A minibinder against internal virion protein A

The surface that the binder covers is mostly helical. One stretch presents alanines and leucines, bordered by charged and polar side chains, and a neighbouring patch offers a tyrosine and an asparagine. It belongs to internal virion protein A from an unclassified Studiervirinae phage, and the sequence used may be a single domain of that protein.

Target sequence: MANEMKPMFTKVKATLEHADRLSQNLSIEDCNELVASGSLREDYELRDVRNLLRTCVQFGGDVYTILDQYQVPIMIGGVAEDMGYFGAGTVWMLTSKTASMRPATQRAELLLMLSDHLNLCLQKYVKLHNVMWKKNTGHYRFLYNLGAKFREIPDKPDFLYFSFE

Starting binder, 64 residues: SLKERVEEAIKNLSPEQQKEIRKMLSSLKDKKDKKTFMHVFLSFFKPEDVDAFLEAFKRWLKRK

The two are predicted to dock like this:
């Protein structure tokens, strides 16, 4: 068979259509985290998720979508410049229900692609950081596998601060 | 430590796979690449996943 090197995933500029499609299949863990952080109300509807993701695409900084081999959005993420004046960027990411269900080859390719993107962002920012909900253990493992460092937040016991430097 | 965790994970692999992992680690000259390798490897230390990870990592290095 021919020497096949086609990528399983592509990273492209995010669009509102990507937000609409991902919102219909957003992971339960990410939805629960958005509720825990106050970005979604507890009784949210699908249209609230869609509107939130659209807002993230429009105002979330440099925003990208990861597409699988069928052109299906499986992740939208971004890096926004912090107002803190420390050369820091706020990183964020929302994933589909299916992102974690892929075979080892695809998961390795995805993690390595995101690691490469993270390293490019660290050429622009001295620190990339954000806050995550402790109960989103999949998100924790994902960030850990990308090399994140974690700290407790004194007055927010349900959340962790994470950073890449 | 990260190195200690990697060494513990390696012990569960076949001698051939242990040799391949150690060979890859020793061949990496960039400290960031070595750190990336170690972090991502900890997700794939099961014997059946190691070859898939190594092949994906080699492709990643070529694209850099």
């Amino acid at each position: 068979m021919a020497n096949e090197m086609k990528p399983m995933f592509t990273k492209v500029k995010a669009t509102l259509e990507h937000a609409d499609r991902l919102s219909q299949n957003l992971s339960i863990e990410d939805c629960n985290e958005l509720v825990a952080s106050g970005s979604l109300r507890e009784d949210y509807e699908l249209r609230d998720v869609r509107n939130l993701l659209r807002t993230c695409v429009q105002f979330g900084g440099d925003v990208y979508t990861i597409l699988d081999q069928y052109q299906v959005p499986i992740m939208i993420g971004g890096v926004a410049e912090d107002m803190g004046y420390f050369g820091a960027g706020t990183v964020w990411m929302l994933t589909s229900k299916t992102a974690s269900m892929r075979p080892a080859t695809q998961r390795a390719e995805l993690l390595l692609m995101l690691s490469d993107h993270l390293n490019l962002c660290l050429q622009k920012y001295v620190k990339l950081h954000n806050v995550m909900w402790k109960k989103n253990t999949g998100h924790y493992r994902f960030l850990y596998n990308l090399g994140a460092k974690f700290r407790e937040i004194p007055d927010k016991p349900d959340f962790l601060y994470f950073s890449f430097e | 430590s990260l190195k200690e965790r990697v060494e513990e994970a390696i012990k569960n692999l076949s001698p051939e796979q242990q040799k391949e992992i150690r060979k890859m680690l020793s061949s990496l000259k960039d400290k960031k690449d070595k750190k990336t390798f170690m972090h991502v490897f900890l997700s794939f230390f099961k014997p059946e996943d190691v070859d898939a990870f190594l092949e994906a990592f080699k492709r990643w290095l070529k694209r850099k």

All structures and outcomes here come from computation, so the labels reflect predictions about the interface and not measured affinities.

In the starting model, binder V40, F44, A52, A56, F57 and W60 lie along the target's nonpolar stretch, which includes A104, A108, L111 and L112. Around them, binder R5 hydrogen-bonds to target Y144, S43 hydrogen-bonds to target N145, and R59 forms a salt bridge with target E109. Each candidate is made from the best design so far, called the parent, and compared with it. Replacements always refer to the binder.

The first candidate carries R5->E and A52->G, and gives a predicted gain. In helix 1, the glutamate keeps the arginine's hydrogen bond and packing with target Y144 while reversing the charge. In helix 4, A52 rested against target A104 and T105, whereas glycine makes a backbone hydrogen bond to T105. Binder F53 also comes to rest on target A108. Losing the methyl group may let the helix sit closer, though the two replacements cannot be credited separately. Both are carried forward.

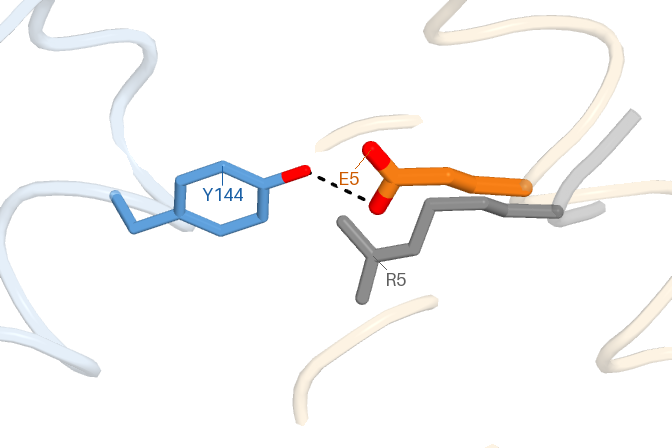
R5->E beside target Y144, with the old side chain in gray, the new one in orange and target residues in blue. Each close-up shows one of several predicted models, with close polar atoms joined by dashes; the text goes by what most predictions agree on, which may be fewer bonds.

H39->Y, in helix 3, is predicted to be beneficial. Histidine lay against target N145 and G147. Tyrosine keeps that packing and adds a backbone hydrogen bond to N145, although F53 loses its contact with target A108. The larger ring plausibly seats better over this patch, where the target's glycine leaves room. The candidate becomes the parent.

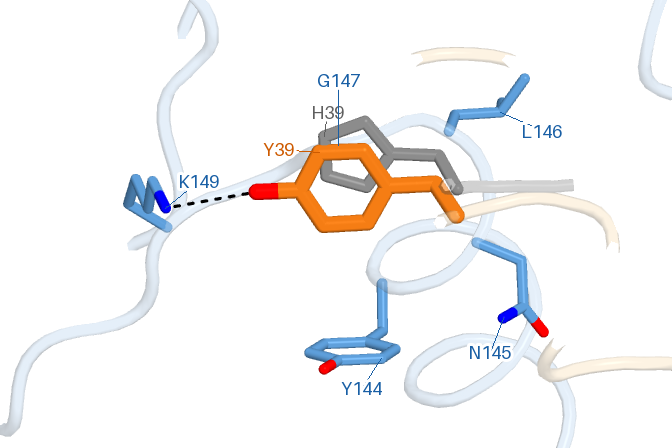
H39->Y with target Y144, N145, G147 and K149.

With E5->K and W60->R together, predicted binding is much weaker. Lysine still hydrogen-bonds to target Y144. In helix 4, W60 packed on target L112 and D116 and hydrogen-bonded to D116, while arginine touches L112 and forms a salt bridge with D116. F53 regains target A108, but the bond from G52 to target T105 disappears. The new ion pair does not rescue the combination, and the parent stays.

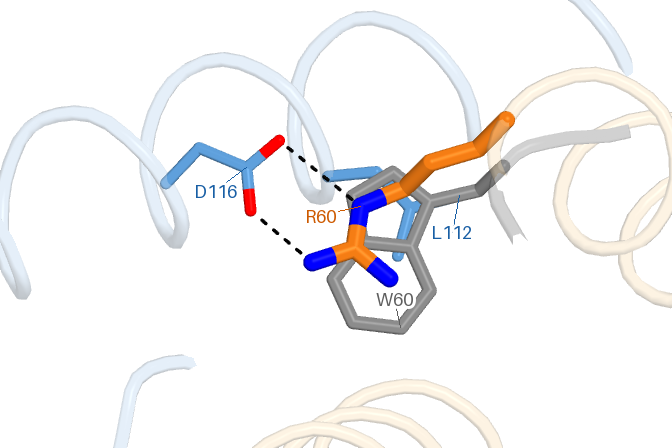
W60->R with target L112 and D116.

E55->L, in helix 4, scores far below the parent. The glutamate only grazes target T105, and with leucine the binder has no reliable placement on the target. So marginal a contact does not explain a loss of this size. The replacement is dropped.

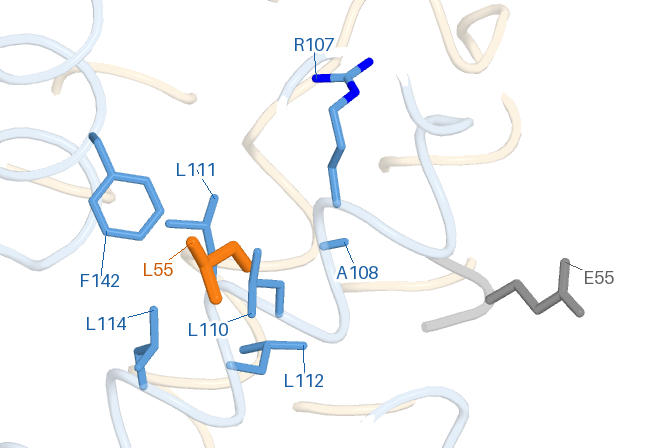
E55->L, overlaid on the parent's pose, with target residues including R107, A108 and L111.

Combining S43->N with F57->L leads to a large predicted loss. In the parent, S43 in helix 3 sits against target N145, and F57 in helix 4 against target L112. The candidate cannot be positioned with confidence. Asparagine may crowd a site that accommodates serine, but the effects of the two replacements are not separable, and neither is kept.

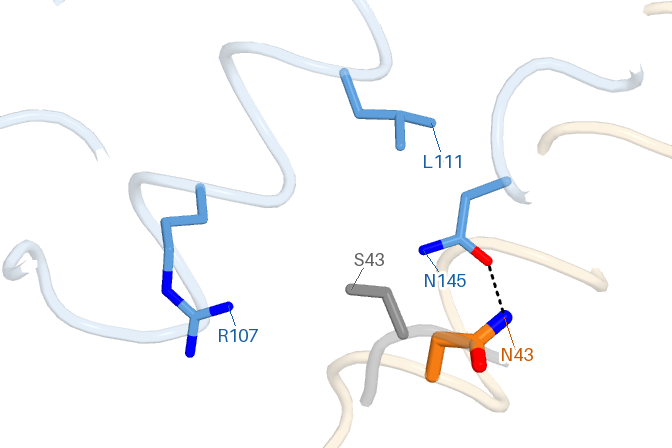
S43->N with target R107, L111 and N145.

V6->A, in helix 1, underperforms in silico. Neither valine nor alanine makes a consistent contact with the target, so the interface offers no direct explanation. Valine may support the binder's own fold or steady the neighbouring E5, and it is retained.

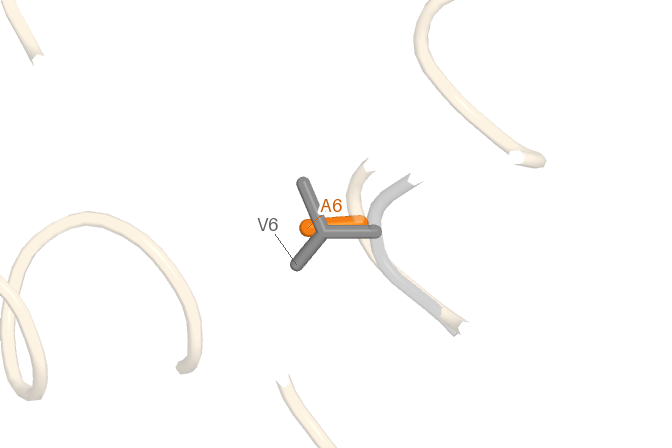
V6->A, with no target residue near enough to be drawn.

The pair E5->R and R59->Q is predicted to be strongly deleterious. In the parent, binder E5 hydrogen-bonds to target Y144, while R59 in helix 4 bonds to the backbone of target E4 and pairs with target E109. Glutamine cannot form that salt bridge, and position 5 returns to a positive charge. The resulting complex is too uncertain to show which matters more, and the parent is unchanged.

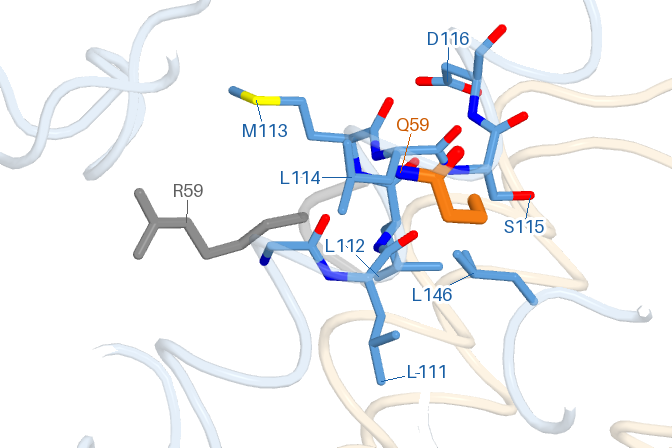
R59->Q, overlaid on the parent's pose, with target residues including L112, M113 and D116.

A candidate with K32->L and W60->E also scores far below the parent. K32, in helix 3, lay against target N119, and W60 covered target L112 and bonded to D116. No dependable binding mode remains. Glutamate would remove the ring and put a negative charge beside the target's aspartate, a likely penalty, although the loss of the lysine may contribute. Both replacements are discarded.

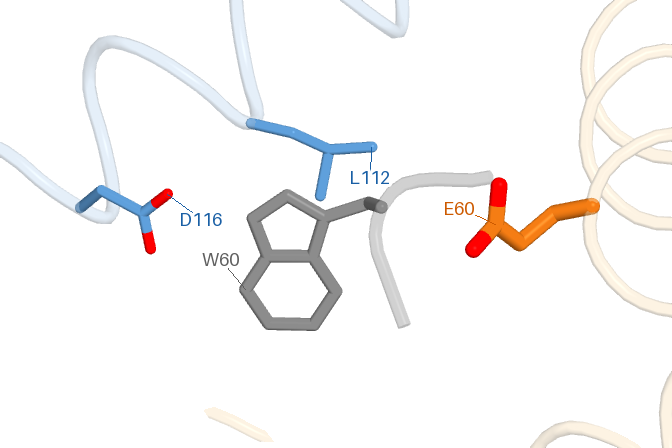
W60->E, overlaid on the parent's pose, with target L112 and D116.

V40->I with E55->I outperforms the parent in silico. In helix 3, valine packed on target L111 in this parent, and isoleucine reaches both L111 and L112. I55, like the glutamate, only brushes target T105. Y39 gains packing on target Y144, while S43 loses its packing on N145. Fuller coverage of the leucines is a reasonable explanation, but position 40 is not tested alone. The result also suggests that the trouble with leucine at 55 was not simply its nonpolar character. Both isoleucines enter the parent.

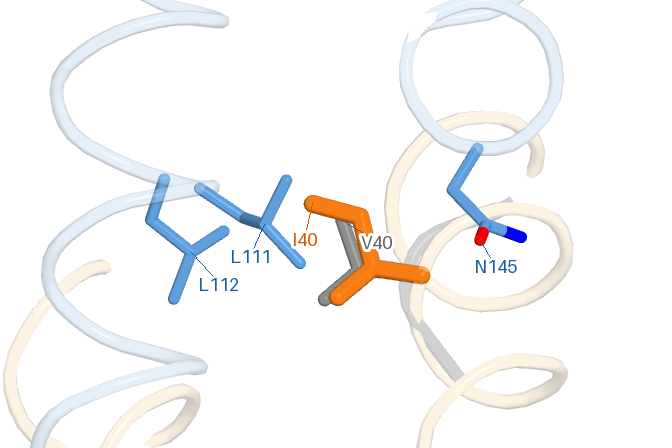
V40->I with target L111, L112 and N145.

For E5->P with F44->I, the prediction is a large loss. F44, in the loop after helix 3, spreads over target A104, R107, A108 and L111, and E5 bonds to target Y144. The candidate has no well-defined position on the target. Isoleucine lacks the flat ring, and proline both removes the hydrogen-bonding side chain and tends to disrupt a helix. Either could be responsible, and the parent stands.

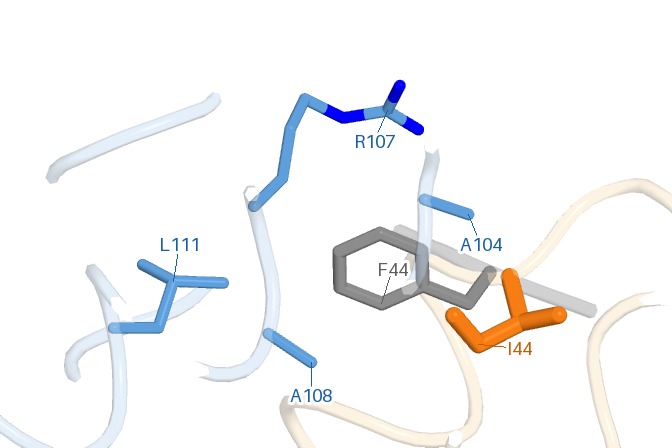
F44->I with target A104, R107, A108 and L111.

I40->A together with F44->T makes predicted binding far weaker. The two original side chains meet at target L111, with I40 extending toward L112 and F44 toward A104, R107 and A108. Shrinking both probably strips too much cover from the nonpolar stretch, and the model finds no convincing complex. Neither replacement is carried forward.

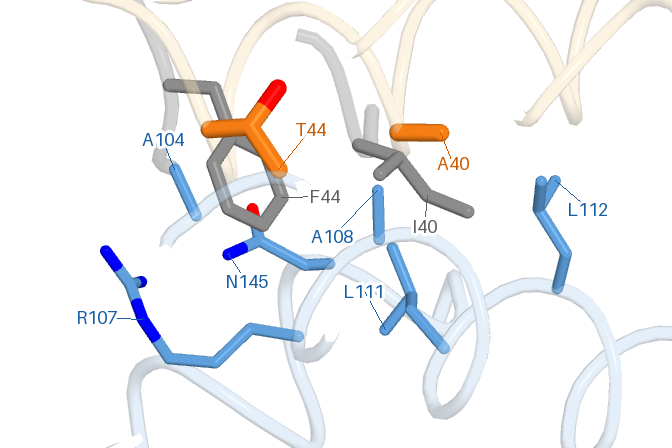
F44->T and I40->A with target A104, R107, A108, L111, L112 and N145.

E5->K on its own is predicted to be strongly deleterious. The parent's glutamate bonds to target Y144, whereas the lysine candidate cannot be placed reliably. Target R141 lies nearby and may favor a negative partner. Any such preference is not absolute, since arginine bonded to Y144 in the starting design and lysine did so in an earlier candidate. Glutamate stays.

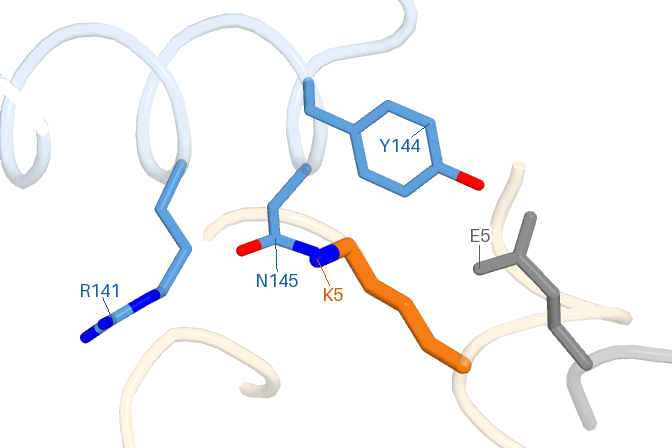
E5->K, overlaid on the parent's pose, with target R141, Y144 and N145.

F44->W underperforms the parent by a wide margin in silico. Tryptophan keeps the contacts with target A104, R107 and A108 but loses L111. Although S43 regains packing on target N145, E5 and Y39 both lose target Y144, and the backbone bond from Y39 to N145 breaks. The bulkier ring appears to shift the binder and disturb the adjacent patch. This site seems to need a particular shape as well as nonpolar surface, and phenylalanine is kept.

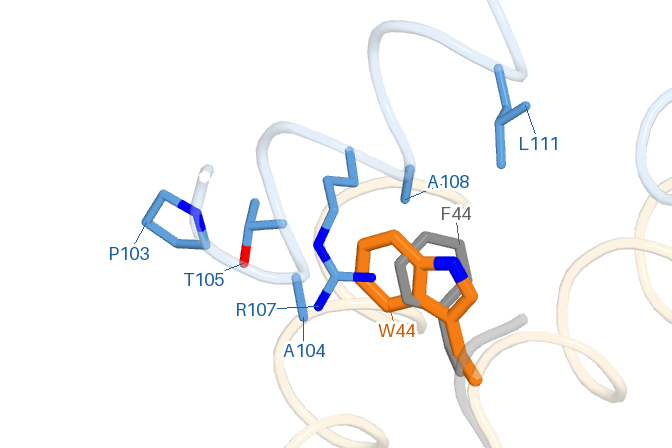
F44->W with target A104, R107, A108 and L111 among the surrounding residues.

Made alone, W60->R gives a predicted loss. Arginine packs on target L112 and D116, as tryptophan did, and exchanges the hydrogen bond to D116 for a salt bridge. F53 picks up target A108, while Y39 loses Y144. An exposed ion pair must compete with water, and it probably does not repay the loss of a broad ring over the leucine. The parent keeps W60.

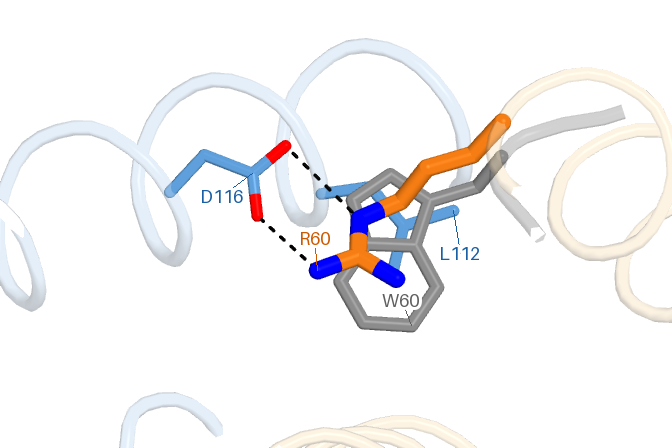
W60->R with target L112 and D116.

F57->V is predicted to be neutral. Phenylalanine packed on target L112, which valine scarcely reaches. Meanwhile binder T36 gains a hydrogen bond to target S115, and I55 settles against target T105, perhaps in compensation. The ring at 57 thus seems dispensable here, which casts some suspicion on N43 in the earlier pairing with F57->L. With no gain, the parent remains.

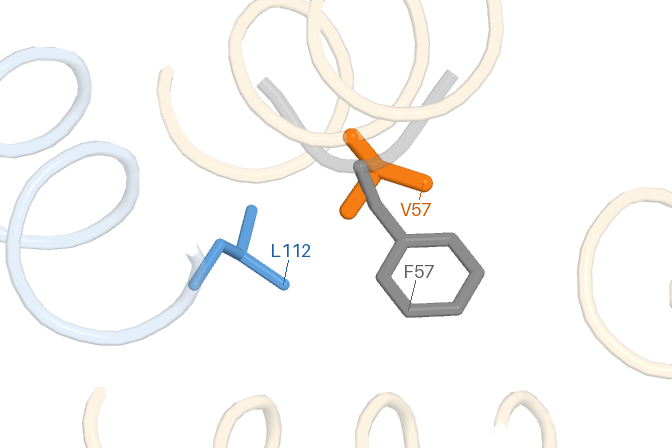
F57->V beside target L112.

I40->Q combined with G52->D scores far below the parent. I40 covered target L111 and L112, and G52 lay close enough to T105 for a backbone hydrogen bond. The new complex is uncertain. A polar amide would be a poor partner for the leucines, and aspartate would add bulk and charge at a close approach, but their shares of the loss are unknown. Both are dropped.

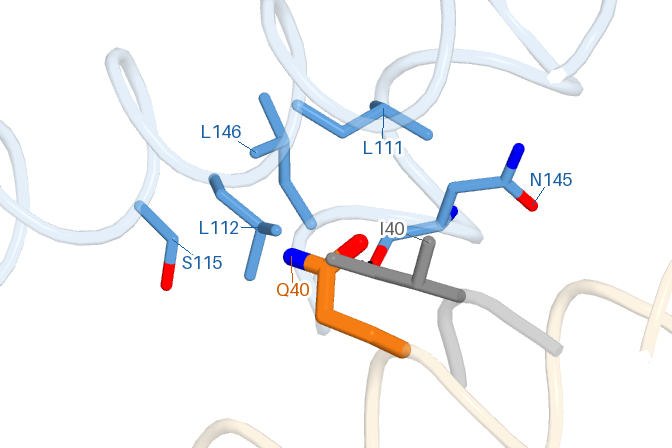
I40->Q with target L111, L112, S115, N145 and L146.

With S43->G, predicted binding is stronger. Serine hydrogen-bonded to target N145 in this parent, and glycine hardly contacts it. However, binder Y39 gains a hydrogen bond to K149, on a target strand. Removing the side chain may let helix 3 settle so that the tyrosine reaches farther, a reading consistent with the poor showing of the candidate with asparagine at 43. Glycine joins the parent.

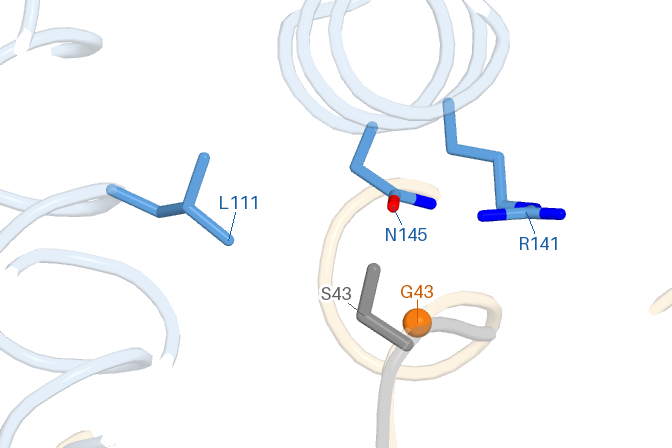
S43->G with target L111, R141 and N145.

R59->Q alone scores about level with the parent. The salt bridge to target E109 gives way to packing against target M5, so that ion pair appears to be replaceable. This points toward E5->R as the source of the earlier joint loss, though the parent has changed since then. R59 is retained.

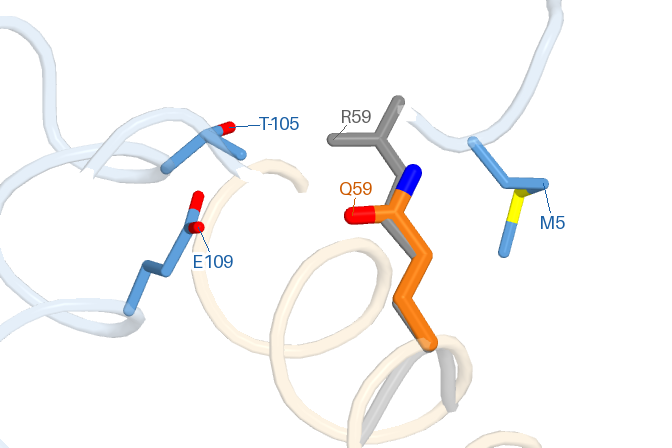
R59->Q with target M5, T105 and E109.

E5->R with V6->A is predicted to be deleterious. Arginine keeps the hydrogen bond to target Y144 and also packs against it, position 6 still makes no consistent contact, and Y39 loses its bond to target K149. Because V6->A already underperformed alone, the loss cannot be assigned to arginine. The parent is kept.

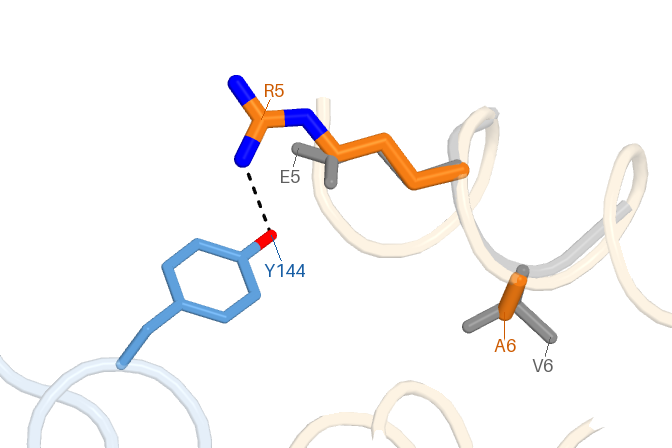
E5->R and V6->A with target Y144.

The best design overall is the candidate that introduced glycine at 43. It carries R5->E, H39->Y, V40->I, S43->G, A52->G and E55->I, scores far above the starting binder, and has a confidently modelled interface. In that model, binder L42 also packs on target Y144, D49 forms a salt bridge with target R107, and A56 lies against target T105, A108 and E109.

Final binder: SLKEEVEEAIKNLSPEQQKEIRKMLSSLKDKKDKKTFMYIFLGFFKPEDVDGFLIAFKRWLKRK

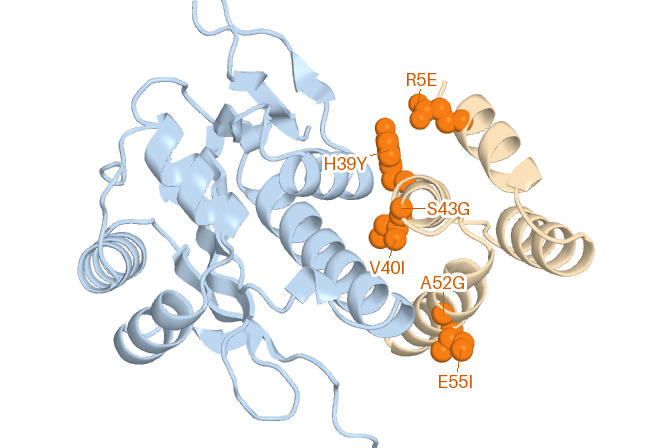
The final complex, with the target in pale blue, the binder in pale orange and side chains that differ from the start as orange spheres.

For this target, the predictions favor closely fitted nonpolar cover from target A104 to L112. On the binder, that means phenylalanine at 44, a branched aliphatic residue such as isoleucine at 40, and tryptophan at 60, where it covers target L112 and bonds to D116. At the neighbouring patch, they favor tyrosine at 39, reaching from target Y144 to K149, and glutamate at 5. Glycine suits position 43 and, on evidence from paired replacements only, position 52. Valine at 57 and glutamine at 59 are tolerated.

The same predictions argue against tryptophan at 44, arginine at 60 and lysine at 5 and, less directly, against small or polar residues at 40 and 44. They also disfavor alanine at 6 and leucine at 55, even though these positions have little or no contact with the target. Across these candidates, fit over the nonpolar stretch appears to count for more than a salt bridge at its edge.